The target is a DUF4240 domain-containing protein from Bacillales, possibly just one domain of it.

Target sequence: METEVLYYKKFERKVLAIDYIEWASTMLQNGISTHYLNMLASLTEPLNIFEVEEYFNRAWYELNITGPSYDESAKHYVRYLLSQIVDDPRIAIENANEVYTIVRDHFFNEEHDRWYAISEMIDDFLYGDNRDNINRSSLNQVIVQVSKQHLKTK

Starting nanobody binder, numbered sequentially: QVQLAETGGGLVQPGGARTLSCAASESISNILIIGWYRQAPGKPRELVAEIFFSRHPNYGDSLKGRFTISRDNAANTVNLQMNNLAPEDTALYYCNAIFLPSDDVYDYWGQGTQVTVSS

This is the structural model for those sequences.
């Protein structure tokens, strides 16, 4: 788990104990090692959130780095959700709804307008008249294509 | 391969109107996104208008109300109606399209058509 993705979950108060362990494992795989990174990555189920966060705080202190901003974290989290859509189109609608929420709150560009259009298509498909005469499989593919297009930008 | 051809550019007086047309070599009914971008000298390319899969159009923030994009399925074209043109609208106007279904998401671009509003 990338640092910016972990921090977005923290800003949103959605972080789980396992997220810290996956983050620590990613840091070690990238060649970054500290005493508390190794201890955190070695924790196993059942996880105690107080112990996990204590090891995270100590690992963070050892790293002596500046954390990402909320907006920077949101950008990386959107890309994370888009990558999941491309890998598994079955979650396209769920992830696209979350992507739109984040893009609406953090971004004001053509990606915002495209994700707004996707949100409108999803609402019409699920709760409206299905004006596009689309099925779930085709809607998922529309979402996958928009996700791929977004991932090609910076 | 998809080919896009823009027509309708030229010289226009301030306050005038012009319609640009984009002809596609494939059916526009299969297009995910089709629209118009413009690039003035020394400026980055910017969105003018786009149509998303038969949904209502999106417009660049400063262009809403003066410009209208529409599809003509019979002619297989996407048209940009531009009204109340001003010198700041002088630019090279490009058509852009993304088709469905696709293994890769690639943009297709036209060669562009010049619109020049006399000062």
């Amino acid at each position: 788990m990338e640092t910016e993705v972990l921090y977005y979950k923290k800003f949103e108060r959605k972080v789980l104990a396992i997220d810290y362990i996956e983050w620590a494992s990613t840091m070690l795989q990238n060649g970054i090692s500290t005493h508390y990174l190794n201890m955190l990555a070695s924790l196993t189920e059942p996880l105690n959130i107080f112990e996990v966060e204590e090891y995270f705080n100590r690992a963070w202190y050892e790293l002596n780095i500046t954390g990402p901003s909320y907006d920077e974290s949101a950008k990386h989290y959107v890309r994370y959700l888009l990558s999941q859509i491309v890998d598994d189109p079955r979650i396209a609608i769920e992830n696209a709804n979350e992507v739109y929420t984040i893009v609406r709150d953090h971004f004001f560009n053509e990606e915002h307008d495209r994700w707004y259009a996707i949100s409108e298509m999803i609402d019409d498909f699920l709760y409206g008249d299905n004006r596009d005469n689309i099925n779930r499989s085709s809607l998922n593919q529309v979402i996958v294509q928009v996700s791929k297009q977004h991932l090609k930008t910076k | 391969q998809v080919q896009l051809a823009e027509t309708g550019g030229g010289l226009v007086q301030p306050g005038g109107a012009r319609t640009l047309s984009c002809a596609a070599s494939e059916s526009i009914s299969n297009i995910l996104i089709i629209g118009w971008y413009r690039q003035a000298p020394g400026k980055p390319r910017e969105l003018v208008a786009e149509i998303f899969f038969s949904r209502h159009p999106n417009y660049g923030d400063s262009l809403k109300g003066r410009f209208t994009i529409s599809r003509d399925n019979a002619a297989n074209t996407v048209n940009l109606q531009m009204n109340n043109l001003a010198p700041e609208d002088t630019a090279l106007y490009y058509c852009n399209a993304i088709f469905l279904p696709s293994d890769d998401v690639y943009d297709y671009w036209g060669q562009g058509t010049q619109v020049t509003v006399s000062s």

None of these binders has been made or assayed, so all structures and effects on binding are predictions.

## Variant 1

What does p.Ile98Phe do in the binder's CDR3 loop? It is predicted to be neutral. Isoleucine packs against the target's Gln149, whereas the larger ring meets Gln145 in a shifted pose, apparently trading one helix contact for another. The starting design remains the running best.

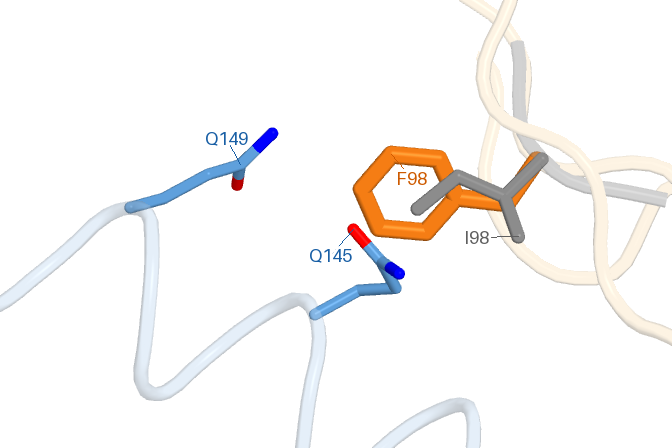
p.Ile98Phe near target Gln145 and Gln149, with the old side chain gray, the new one orange and target residues blue. Each close-up shows one of several predicted models, with close polar atoms joined by dashes; the text counts only contacts that most of the models share.

## Variant 2

How do p.Ser102Glu and p.Tyr106Leu fare in CDR3? The predicted effect is neutral, and neither is kept. Ser102's backbone hydrogen bond to target Gln145 and Tyr106's faint touch on target Lys152 disappear, suggesting that these contacts contribute little.

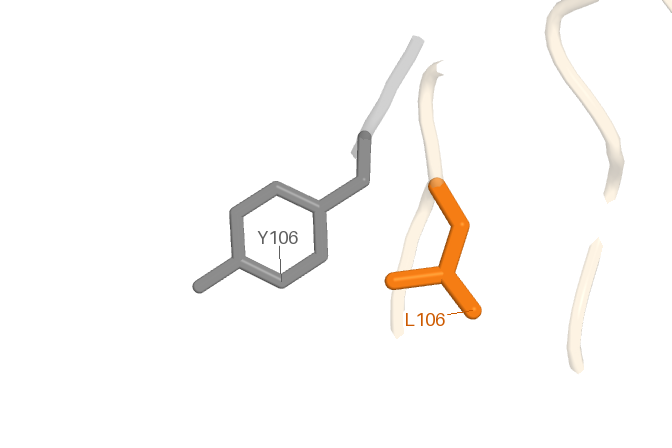
p.Tyr106Leu, with no target residue close enough to draw.

## Variant 3

What if p.Phe53Asp in CDR2 accompanies p.Asp107Tyr in CDR3? The pair is predicted to be deleterious and is dropped. No reliable pose emerges. Phe53 lay against the target's Met121 and Asp132, where a carboxylate could be repelled, but removing the aspartate that bonds to target Gln149 may also matter.

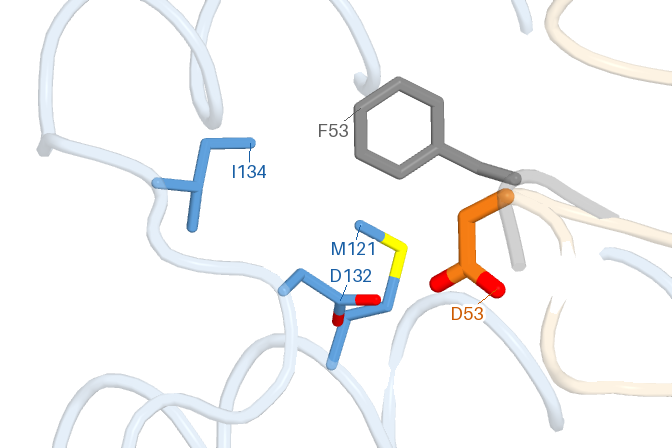
p.Phe53Asp, overlaid on the earlier pose beside target Met121, Asp132 and Ile134.

## Variant 4

What follows from p.Arg55Pro in CDR2 with p.Leu100Phe in CDR3? The prediction is deleterious, so neither stays. The binder's placement becomes uncertain. Proline cannot replace arginine's salt bridges to target Asp124 and Asp132, and phenylalanine may fit poorly where leucine met target Val142 and Gln145.

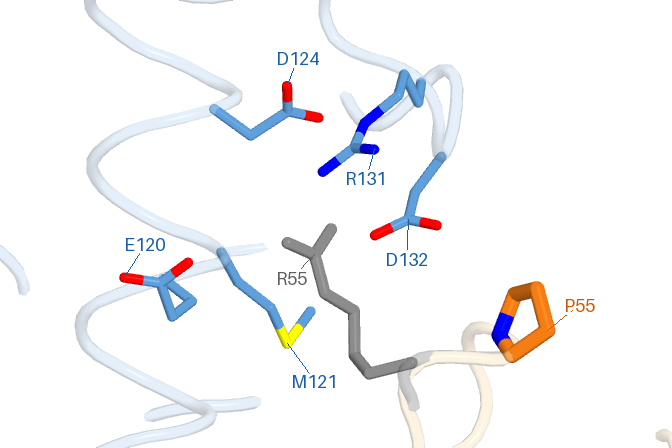
p.Arg55Pro beside target Met121, Asp124, Arg131 and Asp132.

## Variant 5

And p.Ile98Val in CDR3? This is predicted to be neutral, leaving the running best unchanged. Valine still reaches target Gln149, so the extra carbon seems dispensable. Elsewhere, binder Leu32 gains contact with target Gln145, while binder Arg55 loses its bridge to target Asp124.

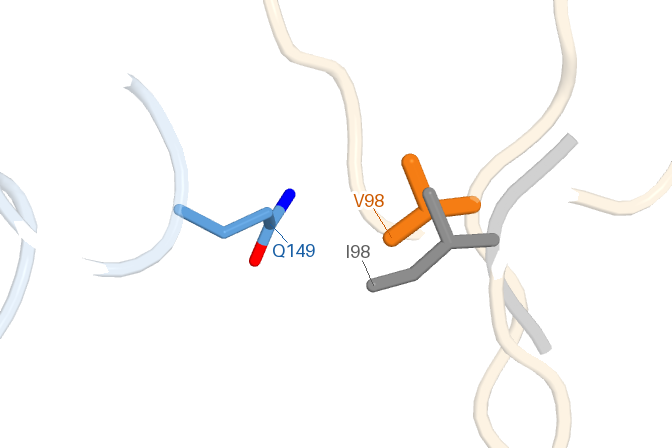
p.Ile98Val next to target Gln149.

## Variant 6

How does CDR2 respond to p.Phe53Met and p.Ser54Asn? Together they are predicted to be beneficial, giving a new running best. Residue 53 keeps target Met121 and exchanges Asp132 for Val142, a hydrophobic partner that plausibly suits flexible methionine. Residue 54 has no stable contact before or after, and binder Arg55's bridge to target Asp124 lapses. Neither mutation is tested alone.

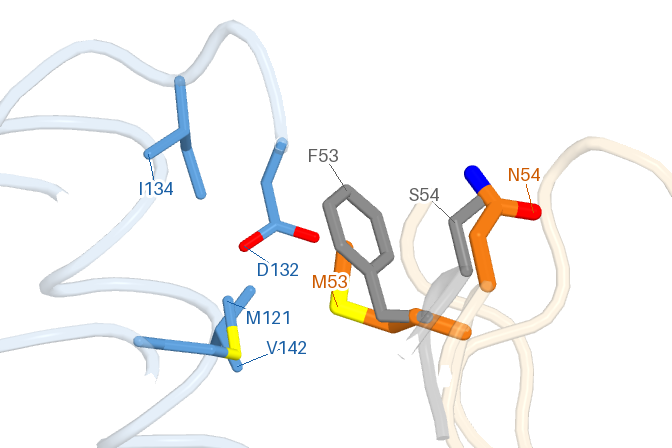
p.Phe53Met and p.Ser54Asn near target Met121, Asp132, Ile134 and Val142.

## Variant 7

What comes of p.Leu100Arg and p.Val105Met in CDR3? They are predicted to be deleterious and are set aside. Leucine's packing on target Val142 gives way to arginine's glancing contacts around Asp132 and Ser138. Methionine loses valine's hold on target Gln145 and Lys148. The pose shifts, and the lost nonpolar packing may explain the cost.

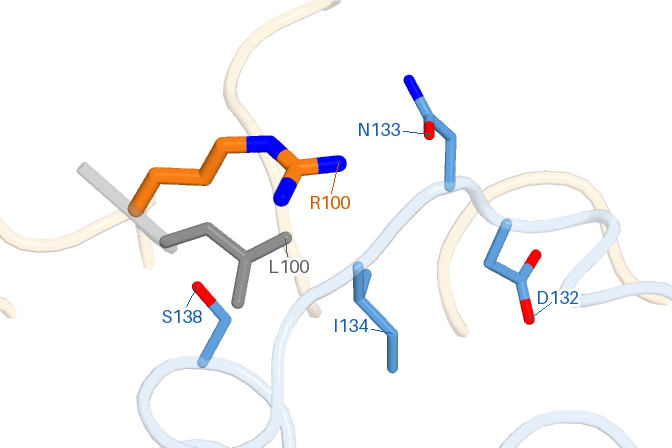
p.Leu100Arg near target Asp132, Asn133, Ile134 and Ser138.

## Variant 8

What about p.Asp104Ile in CDR3? The model rates it deleterious, and aspartate stays. Asp104 only grazes target Gln145, and isoleucine finds no lasting partner. The contacts do not explain this result, though an exposed hydrophobic side chain may be unfavorable.

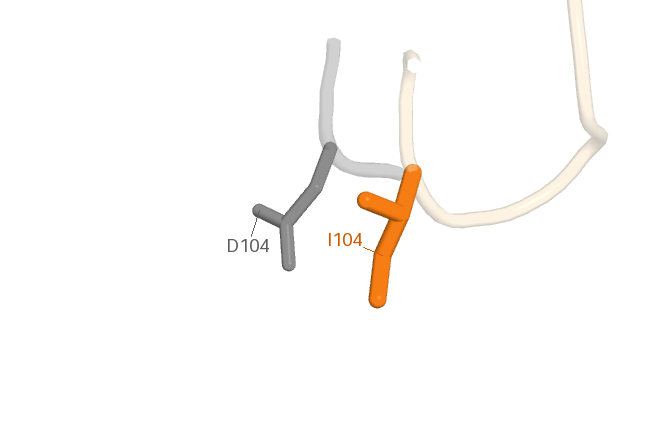
p.Asp104Ile, with no target residue within drawing range.

## Variant 9

What happens when p.Ile98Phe joins p.Leu100Met in CDR3? This combination is predicted to be beneficial and becomes the running best. In a shifted pose, residue 98 moves from target Gln149 to Gln141 and Gln145, and residue 100 from target Val142 to Ser137, Ser138 and Gln141. Both can lie along the carbon portions of these polar side chains.

Binder Arg55 regains its bridge to target Asp124, while Met53 trades target Met121 for Asp132. Since Phe98 alone was neutral earlier, the gain may need Met100 or the CDR2 mutations already present.

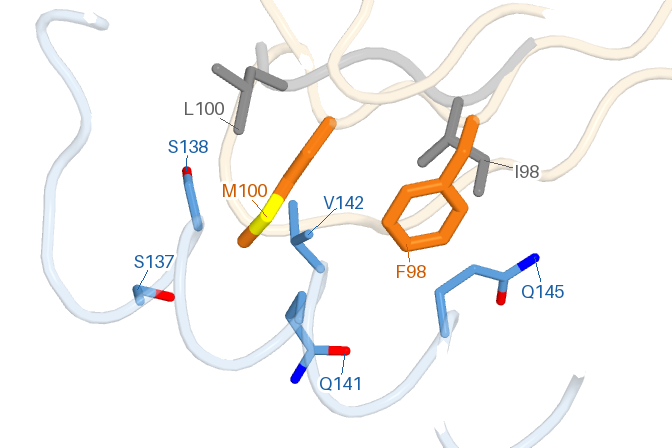
p.Ile98Phe and p.Leu100Met along target Ser137, Ser138, Gln141 and Gln145.

## Variant 10

Where do p.Leu32Gly in CDR1 and p.Phe52Tyr in CDR2 lead? The predicted result is strongly deleterious, and both are rejected. No convincing pose remains. Glycine removes the side chain covering target Ser138 and Val142, while tyrosine brings a hydroxyl to the largely hydrophobic patch of target Ala117, Ile118, Met121 and Val146. Either could be responsible.

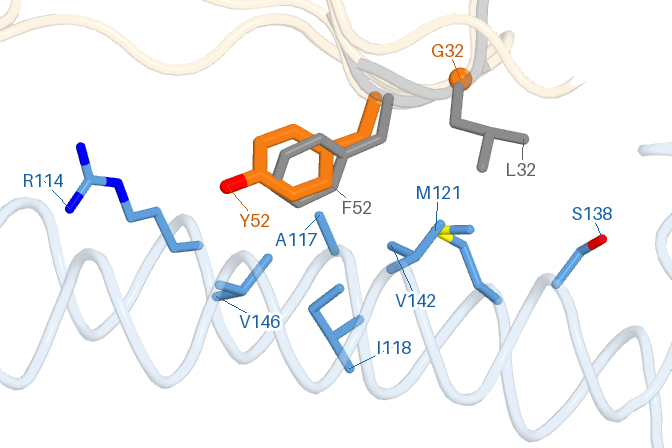
p.Leu32Gly and p.Phe52Tyr near target Ala117, Ile118, Met121, Val142 and Val146.

## Variant 11

How does p.Val105Gly affect CDR3? It is predicted to be beneficial and joins the running best. Valine packed against target Gln141, whereas glycine hydrogen-bonds to it through the backbone, perhaps because the loop can bend more freely. Binder Glu50 also gains packing on target Arg114, while Met100 loses target Ser137.

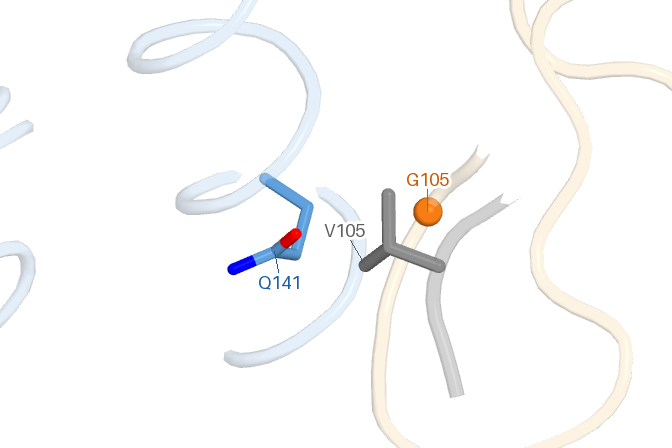
p.Val105Gly beside target Gln141.

## Variant 12

What do p.Asn58Asp in CDR2 and p.Asp107Glu in CDR3 bring? A strongly deleterious effect is predicted, so neither is retained. The model cannot place the binder confidently. Asn58 brushed the target's Asp113, Arg114 and Ala117, so a new negative charge might be repelled by Asp113. Lengthening residue 107 could also disturb its hydrogen bond to target Gln145.

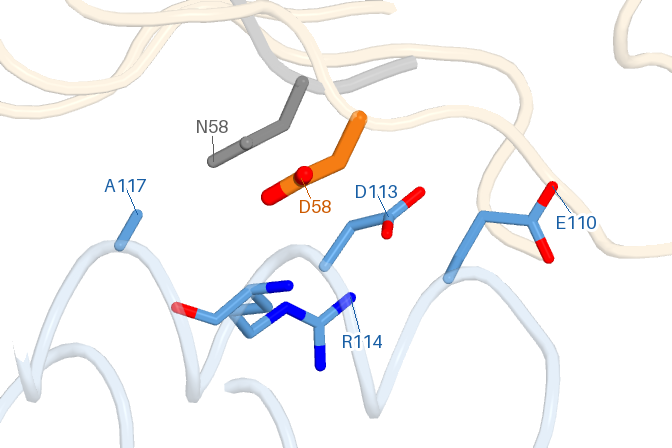
p.Asn58Asp near target Glu110, Asp113, Arg114 and Ala117.

## Variant 13

What does p.Phe98Trp do in CDR3? It is predicted to be strongly deleterious, and phenylalanine stays. The ring keeps target Gln145 but swaps Gln141 for Gln149. As the pose shifts, hydrogen bonds from binder Tyr37 to target Gln149 and from binder Asn54 to target Asp132 break. Tryptophan seems too bulky for this arrangement.

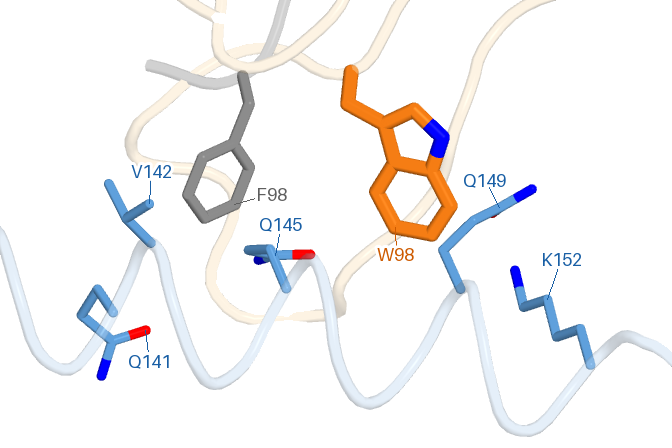
p.Phe98Trp near target Gln141, Gln145 and Gln149.

## Variant 14

How about p.Met53His in CDR2 with p.Phe98Gln in CDR3? The prediction is strongly deleterious, and the pair is discarded. No dependable pose is found. Methionine rested on target Asp132 and phenylalanine on target Gln141 and Gln145. Both replacements are more polar and may pack less well, but their effects cannot be separated.

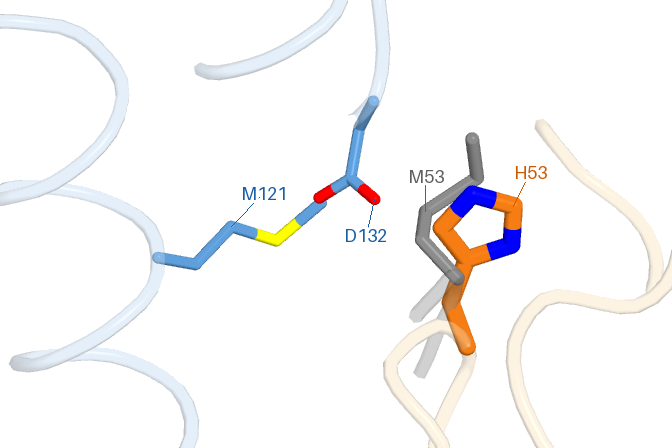
p.Met53His near target Met121 and Asp132.

## Variant 15

What results from p.His56Val in CDR2 with p.Asp107Glu in CDR3? They are predicted to be deleterious and are not carried forward. Residue 56 has no persistent contact either way. Glu107 keeps the hydrogen bond to target Gln145 and adds a salt bridge to Lys152, while binder Asp61 loses a backbone hydrogen bond to target Glu110. The contacts offer no clear explanation, and an extra salt bridge evidently guarantees no gain.

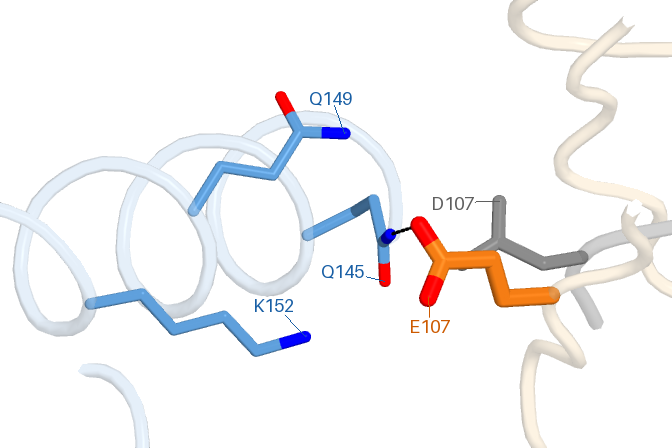
p.Asp107Glu near target Gln145, Gln149 and Lys152.

## Variant 16

How do p.Glu50Tyr in CDR2 and p.Asp104His in CDR3 perform? The model finds them strongly deleterious, and neither is adopted. The pose becomes unreliable. Tyrosine cannot reproduce Glu50's salt bridge to target Arg114, a plausible cause. Asp104 merely skimmed target Gln141, but replacing it was costly before, so it may contribute too.

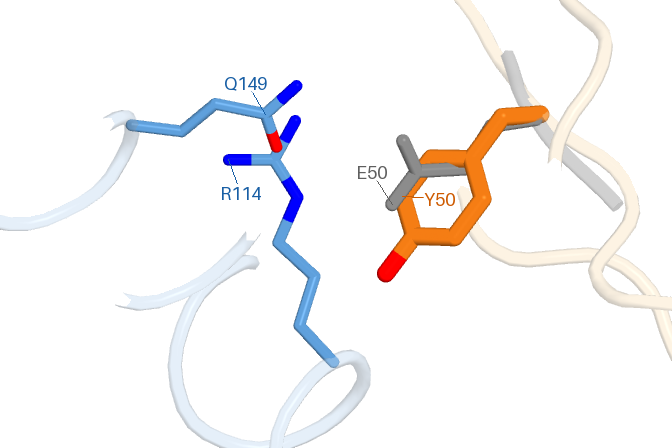
p.Glu50Tyr, overlaid on the earlier pose near target Arg114 and Gln149.

## Variant 17

What if p.Leu32Phe in CDR1 comes with p.Gly105Asp in CDR3? This is predicted to be strongly deleterious, and the running best stands. Residue 32 keeps target Val142 and adds Ile134, but residue 105 loses its backbone bond to target Gln141. Hydrogen bonds from binder Asn54 to target Asp132 and binder Asp61 to target Glu110 also vanish. These losses may outweigh the added packing.

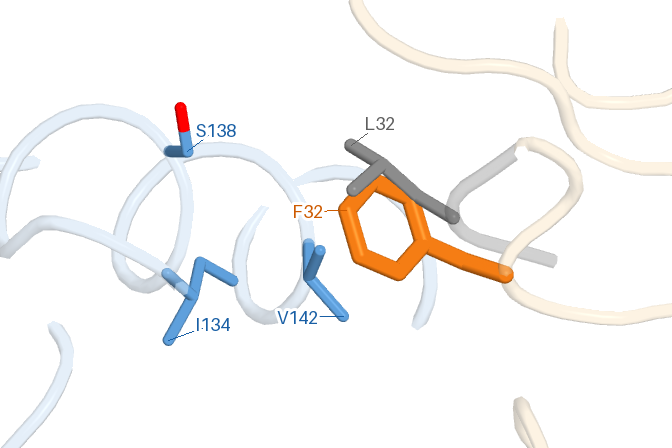
p.Leu32Phe near target Ile134, Ser138 and Val142.

## Variant 18

What is the effect of p.Phe98Arg and p.Asp103Glu in CDR3? It is predicted to be strongly deleterious, and both are left out. No trustworthy pose forms. Arginine puts a charge where the ring lay on target Gln141 and Gln145. That seems the likelier cause, since Asp103 had only fleeting contact with target Ser137 and Gln141, but it is not isolated.

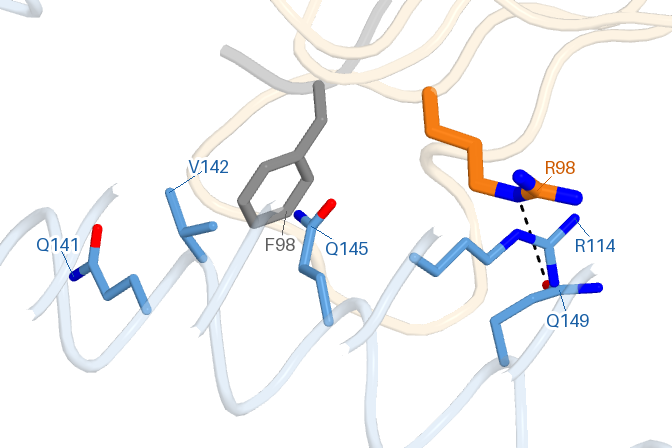
p.Phe98Arg near target Arg114, Gln141, Gln145 and Gln149.

## The overall best

Variant 11 is the overall best, carrying p.Phe53Met, p.Ser54Asn, p.Ile98Phe, p.Leu100Met and p.Val105Gly. It is predicted to be far better than the starting design, with moderate confidence in its interface.

Final sequence: QVQLAETGGGLVQPGGARTLSCAASESISNILIIGWYRQAPGKPRELVAEIFMNRHPNYGDSLKGRFTISRDNAANTVNLQMNNLAPEDTALYYCNAFFMPSDDGYDYWGQGTQVTVSS

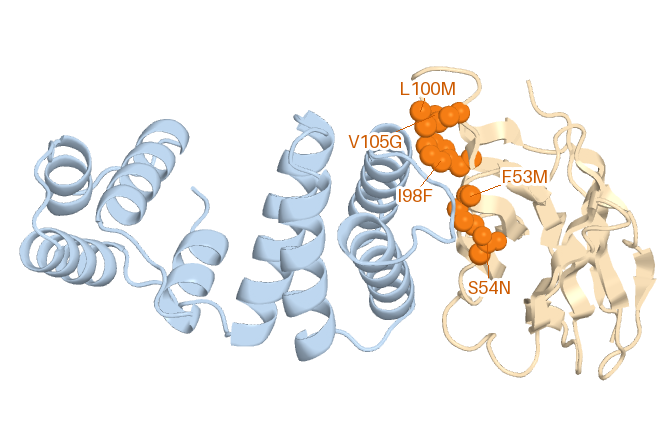
The final complex, with the target pale blue, the binder pale orange and mutated side chains as orange spheres.

## What the target wants

The predictions favor a hydrophobic center, with binder Phe52 on target Ala117, Ile118, Met121 and Val146, and binder Leu32 on target Val142. Complementary charges flank it: binder Glu50 pairs with target Arg114, and binder Arg55 with target Asp124 and Asp132. Binder Met53 and the Asn54 backbone also meet Asp132, while framework Tyr37 hydrogen-bonds to target Arg114 and Gln149, and framework Asp61 to target Glu110.

Along the target helix bearing Gln141 and Gln145, the model prefers moderately sized nonpolar side chains at binder positions 98 and 100, glycine at 105 and hydrogen-bonding aspartate at 107.

The clearest mutations to avoid are tryptophan at binder position 98 and isoleucine at 104, each predicted to be deleterious alone. With less certainty, because the evidence comes from paired mutations, the predictions also disfavor removing the salt-bridging residues or placing polar or charged side chains at binder positions 52, 53, 98 and 100.